Recognition of a pyridoxamine 5'-phosphate oxidase family protein by a minibinder

The target is a pyridoxamine 5'-phosphate oxidase family protein from the Terrabacteria group, possibly a single domain of it.

Target sequence: MRDGSEPATVVREILDATQYMVIGTADASGRPWANPVYFTAHEYRELQWVSRPGTRHSENIAVRPEISVVVFDSHVVPGSGQAVYMEATATEMTDSPDFERTLERFNYGRYAEPAEHDLSVFAAESVRAPAALRLYRAVVSQHYILRSDIDVRMPVDL

Starting binder, 64 residues: MKLTKRLKRILDEKARILPFADGGGYDENDKERLISFITFILETFIFKPENKKELEDMLAELQS

Here is the predicted structure of the unmutated complex.
């Protein structure tokens, strides 16, 4: 990460370079849970992933859609790290009119042409009932990065 | 029987993008786990025809 980079550029670079995000969810009583998921991001504001609906984070989202998200590189030299923090609202896309568009964004989110990269794509029927997996979307309402000189999160407008 | 480098790359990619709750992948030294994983990804993803055939051929060999 270069010194003097615009905050929005830092957010985009981190999200482009990282394949897993950590999501923070909570149950109806507010008990927190955190877990990683493989994700894609459309225009850095819409996050997509696939999970079983019976997982703890999926059950939490079903009763409390507000989530937090962190993306970072854990292999950097200590003291030089950066992270993207996000506030988002998550939805299971099973019955949404946006299902097909969201699946397209997930399937092609890191590759323009999956056939050119030996990449295969999720079949629509494999990520909706009665299959075991579901498609999720989170819409980001606010991005932040770490302001390294004072350890404070700084809002970033994309 | 040994997995080719190409087939291992395909399997590693699917292990990476599938939910951790599904065991997170395969073990090339565990025939039953490899059969289970290949079966699952063939049901879950649409593959290029040549990749699908290679996976199906491997599955058939493992099950013979």
């Amino acid at each position: 990460m270069r010194d003097g980079s615009e905050p929005a550029t830092v957010v985009r670079e981190i999200l482009d370079a990282t394949q897993y995000m950590v999501i923070g969810t909570a149950d109806a009583s507010g008990r927190p849970w955190a877990n990683p998921v493989y994700f894609t991001a459309h225009e850095y504001r819409e996050l997509q992933w696939v999970s079983r609906p019976g997982t703890r984070h999926s059950e939490n989202i079903a009763v409390r859609p507000e989530i937090s998200v962190v993306v970072f590189d854990s292999h950097v030299v200590p003291g030089s790290g950066q992270a993207v923090y996000m506030e988002a609202t998550a939805t299971e896309m099973t019955d949404s009119p946006d299902f097909e568009r969201t699946l397209e964004r997930f399937n092609y989110g890191r590759y323009a042409e999956p056939a050119e990269h030996d990449l295969s794509v999720f079949a629509a029927e494999s990520v909706r009932a009665p299959a075991a997996l579901r498609l999720y979307r989170a819409v980001v309402s606010q991005h932040y990065i770490l302001r390294s000189d004072i350890d404070v999160r700084m809002p970033v407008d994309l | 029987m040994k997995l080719t480098k190409r087939l291992k790359r395909i399997l590693d990619e699917k292990a990476r993008i599938l939910p951790f709750a599904d065991g997170g992948g395969y073990d090339e030294n565990d025939k039953e786990r490899l059969i289970s994983f290949i079966t699952f990804i063939l049901e879950t993803f649409i593959f290029k025809p040549e990749n699908k055939k290679e996976l199906e051929d491997m599955l058939a060999e493992l099950q013979s």

The site combines a largely hydrophobic strand surface (Y20, P36, Y38, V50) with loops bearing Q19, R52, L133 and the stretch from D118 to A123. All structures and outcomes here are model predictions, not laboratory measurements. Each variant is built from the incumbent, the best design so far, and compared with it.

What F40W, E43H and T44Q do to predicted binding is weaken it. The variant has no reliable placement. Binder F40 and E43 only graze the target, but T44 rests against target F122 and S126, with backbone hydrogen bonds to A123 and S126. A longer glutamine may disturb that fit, though its effect is not isolated.

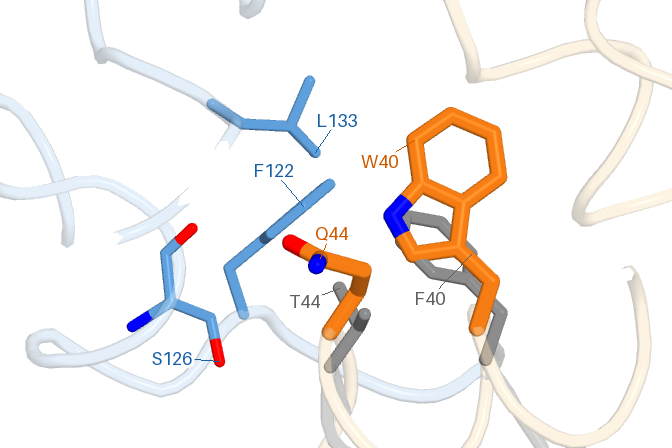
T44Q and F40W near target F122, S126 and L133, with old side chains gray, new ones orange and target residues blue. Dashes in these pictures mark polar contacts in a single prediction; some don't hold up in repeat predictions, and the text doesn't count them.

Relative to the incumbent, I17V with P19A seems, in the model, to favor complex formation. The smaller V17 still meets target Y38 and F122. Position 19 trades target V50 and L133 for Y20, which binder R16 stops leaning against. Removing proline may let the loop settle differently. This variant becomes the incumbent.

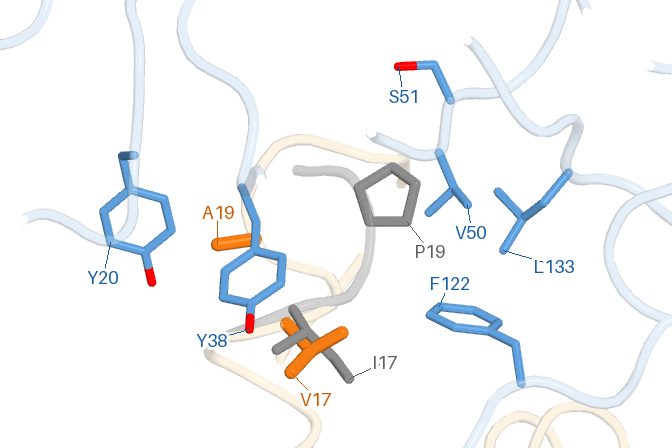
I17V and P19A among target Y20, Y38, V50, F122 and L133.

Our model estimates that L3V, A21I and F47I greatly diminish binding. Binder L3 has no lasting contact, A21 brushes target V50, R52 and L133, and F47 lies against S120. With no dependable arrangement for the variant, the cause is unclear.

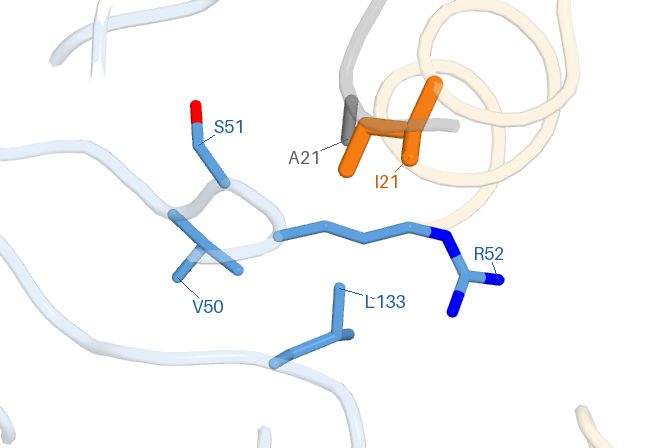
A21I beside target V50, R52 and L133.

In comparison to the incumbent, the binder carrying R6K, V17D and F47M shows a large loss of predicted affinity. Its position becomes uncertain. Binder R6 only skims target D118, and F47 meets S120. The likeliest culprit is V17D, which would put a poorly solvated charge against target Y38 and F122.

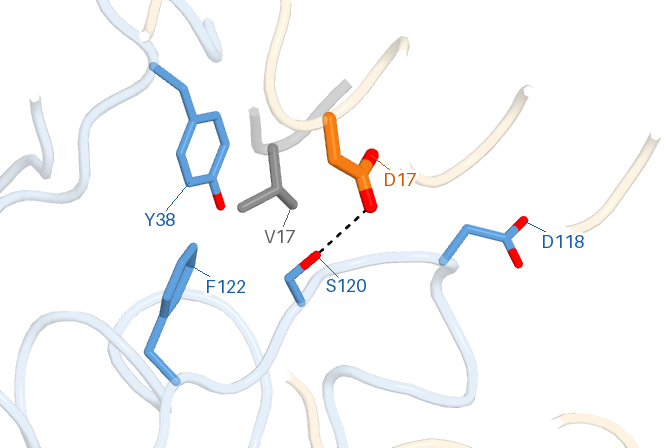
V17D near target Y38, S120 and F122.

R16E with F45Y sharply weakens predicted binding. No convincing complex emerges. In the incumbent, binder R16 lies along target Q19 and hydrogen-bonds through its backbone to Y20, while F45 covers S120, V121 and F122. Either the reversed charge or the added hydroxyl could spoil these fits.

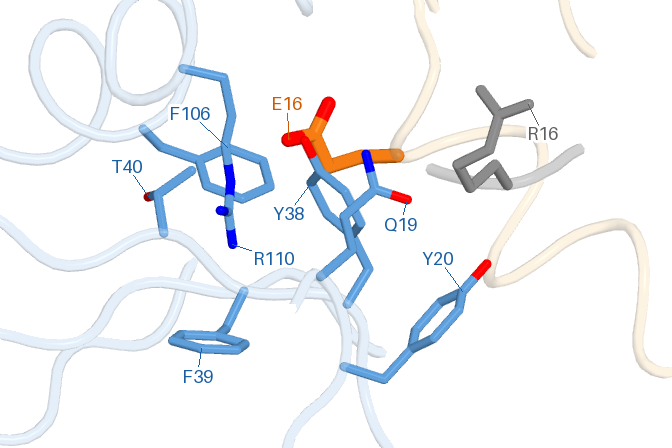
R16E near target Q19 and Y20, with the variant laid onto the earlier design's pose.

A21I with K48A appears in the model to strongly disfavor complex formation. The binder cannot be placed with confidence. Binder A21 is only loosely engaged, as is K48 near target A115 and D118, so contacts explain little.

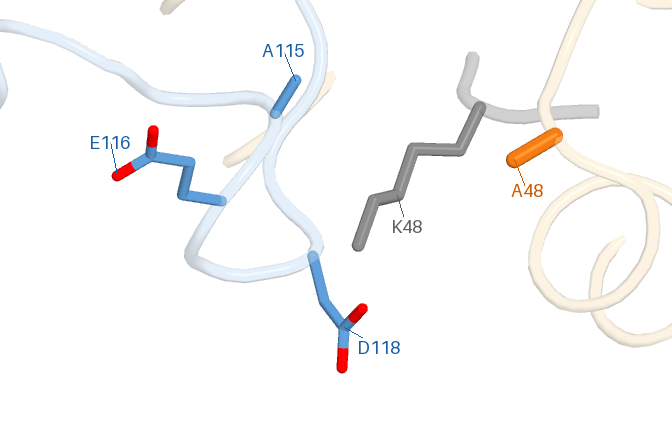
K48A near target A115 and D118, with the variant laid onto the earlier design's pose.

Our model estimates that A21E, D22Q and I46V reduce binding severely. The docking is unresolved. D22Q removes the charge that pairs with target R52, A21E brings a charge near hydrophobic V50 and L133, and I46V shortens a side chain resting on V121 and A123. Any of these could contribute.

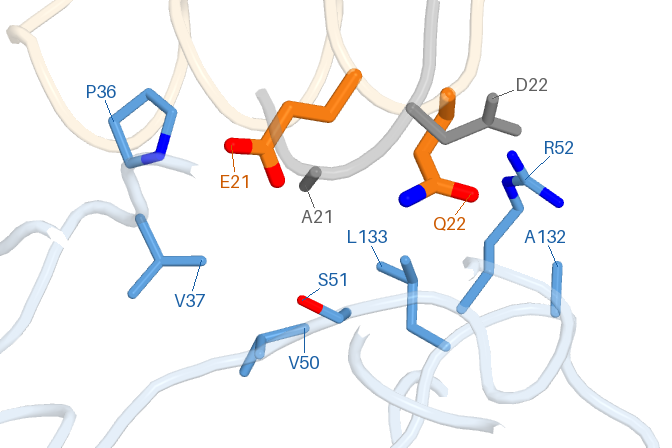
A21E and D22Q near target V50, R52 and L133.

Compared with the incumbent, the binder carrying L3V and K48A shows a loss of predicted affinity. Position 3 stays free of the target, position 48 gives up its faint contact with A115 and D118, and binder K14 loses its hydrogen bond to the backbone of target S120. A looser hold on this loop may be responsible.

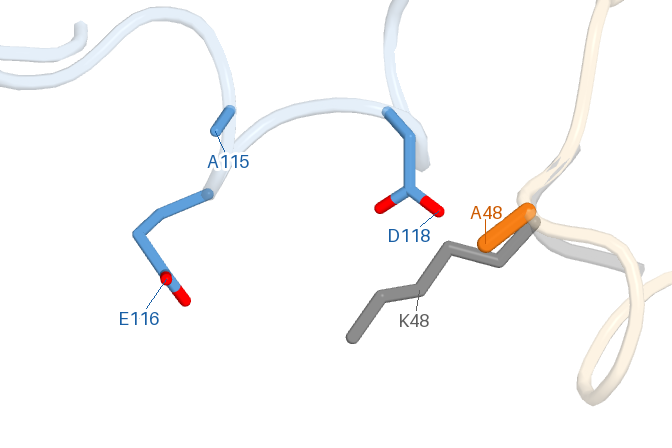
K48A beside target A115, E116 and D118.

What A21I, E43K and K48A do to predicted binding is strengthen it. Binder I21 now sits against target V50, and A48 forms a backbone-to-backbone hydrogen bond with L119. Binder D22 exchanges its salt bridge to R52 for a backbone hydrogen bond, while K14 loses its bond to S120 and I46 its packing against V121.

Only E43K separates this variant from the much poorer A21I and K48A pair, so it makes the difference in this background. Contacts do not show why, since lysine, like glutamate, merely grazes target S126. All three mutations enter the incumbent.

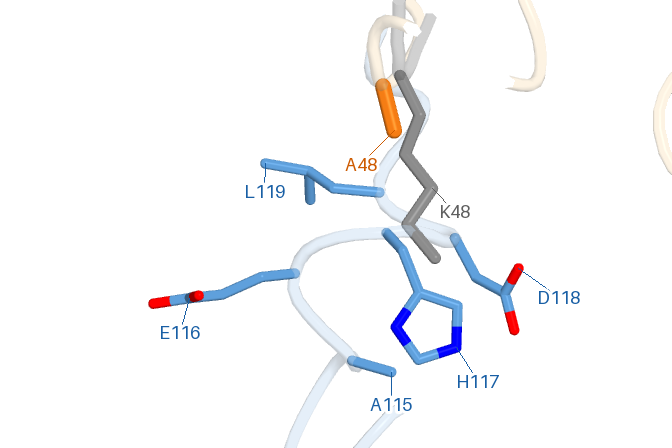
K48A alongside target A115, D118 and L119.

Relative to the incumbent, E13R, L18Q and D22S are predicted to disfavor complex formation heavily. No trustworthy placement remains. The mutations alter binder E13, hydrogen-bonded to target Y111, make the L18 contact with F122 polar, and remove the acid beside R52. Their effects cannot be separated.

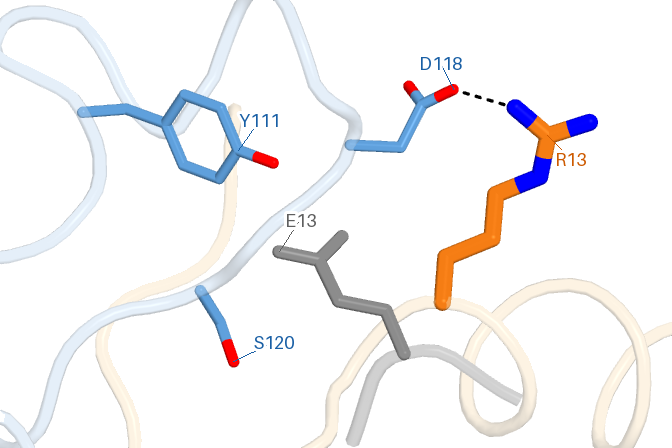
E13R near target Y111, D118 and S120.

Our model estimates that E13Y with A48V greatly diminishes binding. The complex is again ill defined. Tyrosine may be too bulky to replace binder E13 at target Y111, and branched valine may hinder the backbone pairing of position 48 with L119.

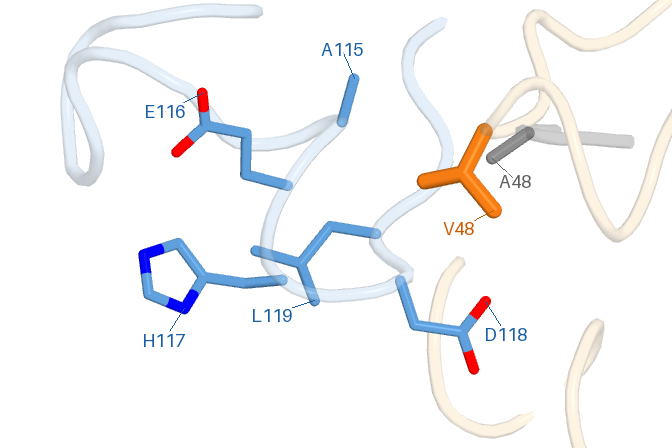
A48V beside target D118 and L119.

Against the incumbent, the binder carrying L3V, K31P, F47I and M58K shows a gain in predicted affinity. None of the new side chains holds a lasting target contact. As position 47 withdraws from target S120, binder E13 gains a hydrogen bond to that serine, and V17 and F45 close against it. The benefit seems indirect, and L3V and F47I have both appeared in poorer variants. This set passes into the incumbent.

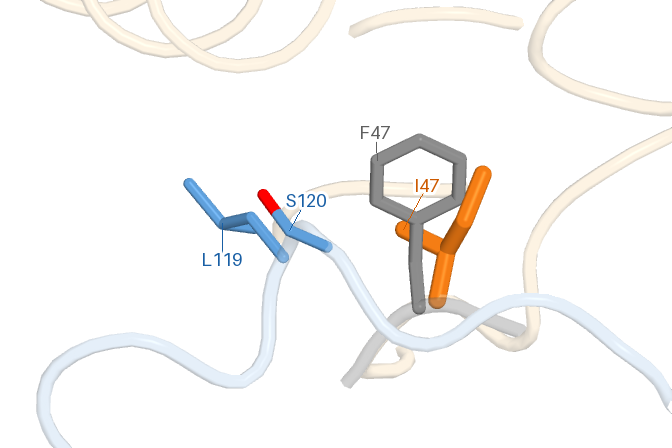
F47I near target L119 and S120.

The effect of I10L, K14Y, I21F and I46W on predicted binding is to weaken it markedly. Binder L10, E13 and Y14 gather against target L119, F21 reaches L133 as well as V50, and W46 trades A123 for D118. Yet binder D22 loses its packing with R52, and T44 with S126. The added bulk may displace established contacts.

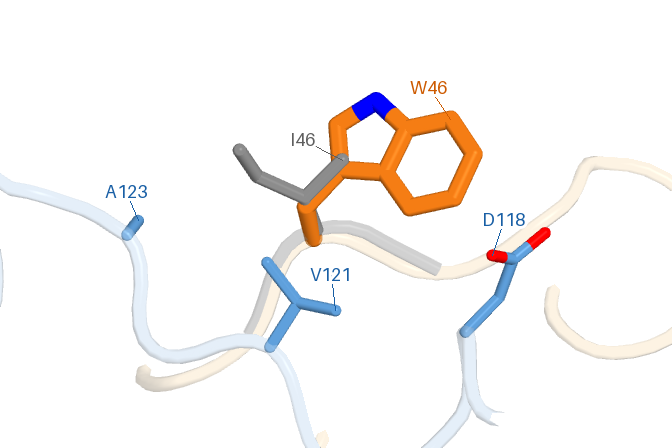
I46W near target D118, V121 and A123.

Relative to the incumbent, E13A, K14E and L18M seem to disfavor the modelled complex. Binder A13 lies against target D118 and L119 instead of bonding to S120, E14 moves its hydrogen bonding from L119 to S120, and R9 gains a salt bridge to D118. However, M18 leaves F122 and V17 loses S120. The new polar contacts apparently fail to repay the lost packing.

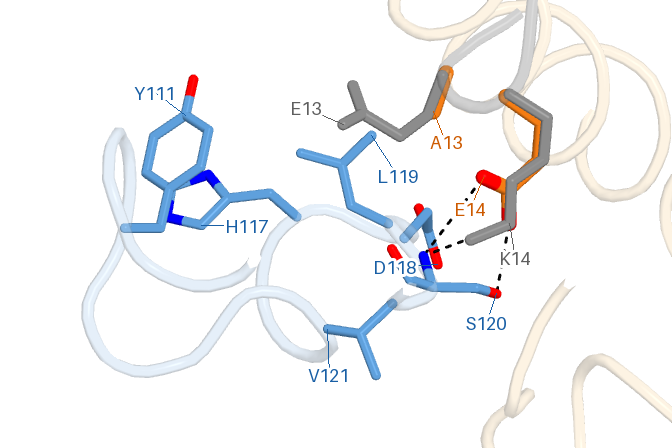
K14E and E13A near target D118, L119 and S120.

Our model estimates that V17I with F40N cuts binding steeply. Binder I17 keeps valine's partners, target Y38, S120 and F122, while N40 loses a light contact with R52 and L133. Binder D22 and T44 again lose packing with R52 and S126. F40 may support the binder's own shape, though neither mutation is tested alone.

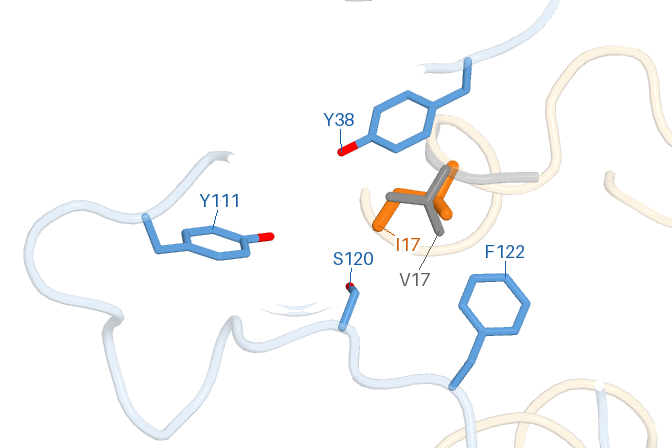
V17I among target Y38, S120 and F122.

In comparison to the incumbent, the binder carrying V17F, F20I and F45I shows a large loss of predicted affinity. It finds no assured position. A ring at 17 may crowd target Y38 and F122, while isoleucines remove the flat faces that binder F20 presents to Y20 and P36, and F45 to S120, V121 and F122.

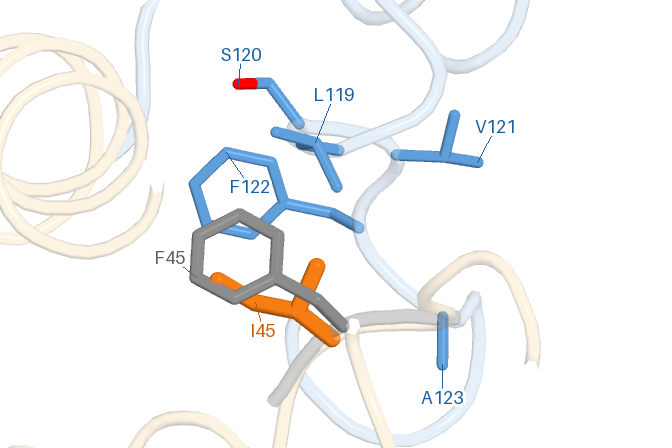
F45I near target S120, V121 and F122, with the variant laid onto the earlier design's pose.

The best design overall carries L3V, I17V, P19A, A21I, K31P, E43K, F47I, K48A and M58K. It is predicted to bind far better than the start, through a confidently modelled interface.

Final sequence: MKVTKRLKRILDEKARVLAFIDGGGYDENDPERLISFITFILKTFIIAPENKKELEDKLAELQS

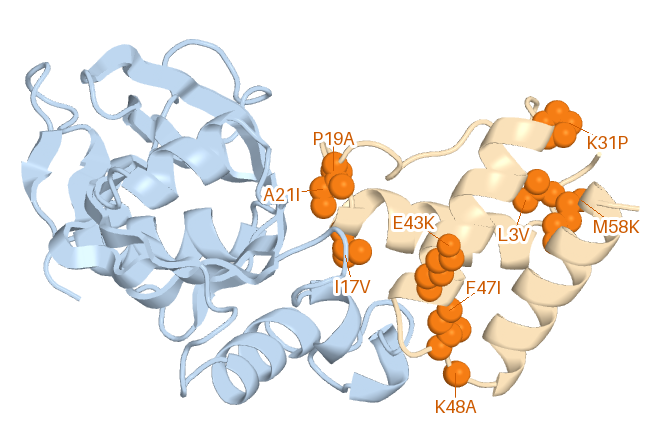
The final complex, with the target pale blue, the binder pale orange and side chains that differ from the start as orange spheres.

The predictions favor a hydrophobic center of closely fitted side chains. Binder V17, L18 and F45 surround target F122, A19 and F20 meet Y20, F20 also covers P36, and I21 reaches V50. Binder T44 and I46 secure target V121, A123 and S126 through packing and backbone hydrogen bonds. Around this center, polar binder residues pair with the target: E13 with S120, K14 with the L119 backbone, R16 with Q19 and Y20, and D22 with R52. Lysine is preferred to glutamate at 43, at least alongside I21 and A48.

Although most mutations are judged only in groups, the predictions argue against charge or a ring at 17, polar side chains at 18, added bulk at 44 and 46, and replacing F20, F40, F45 or D22. They favor preserving the fit around target F122 over gathering extra contacts at the rim.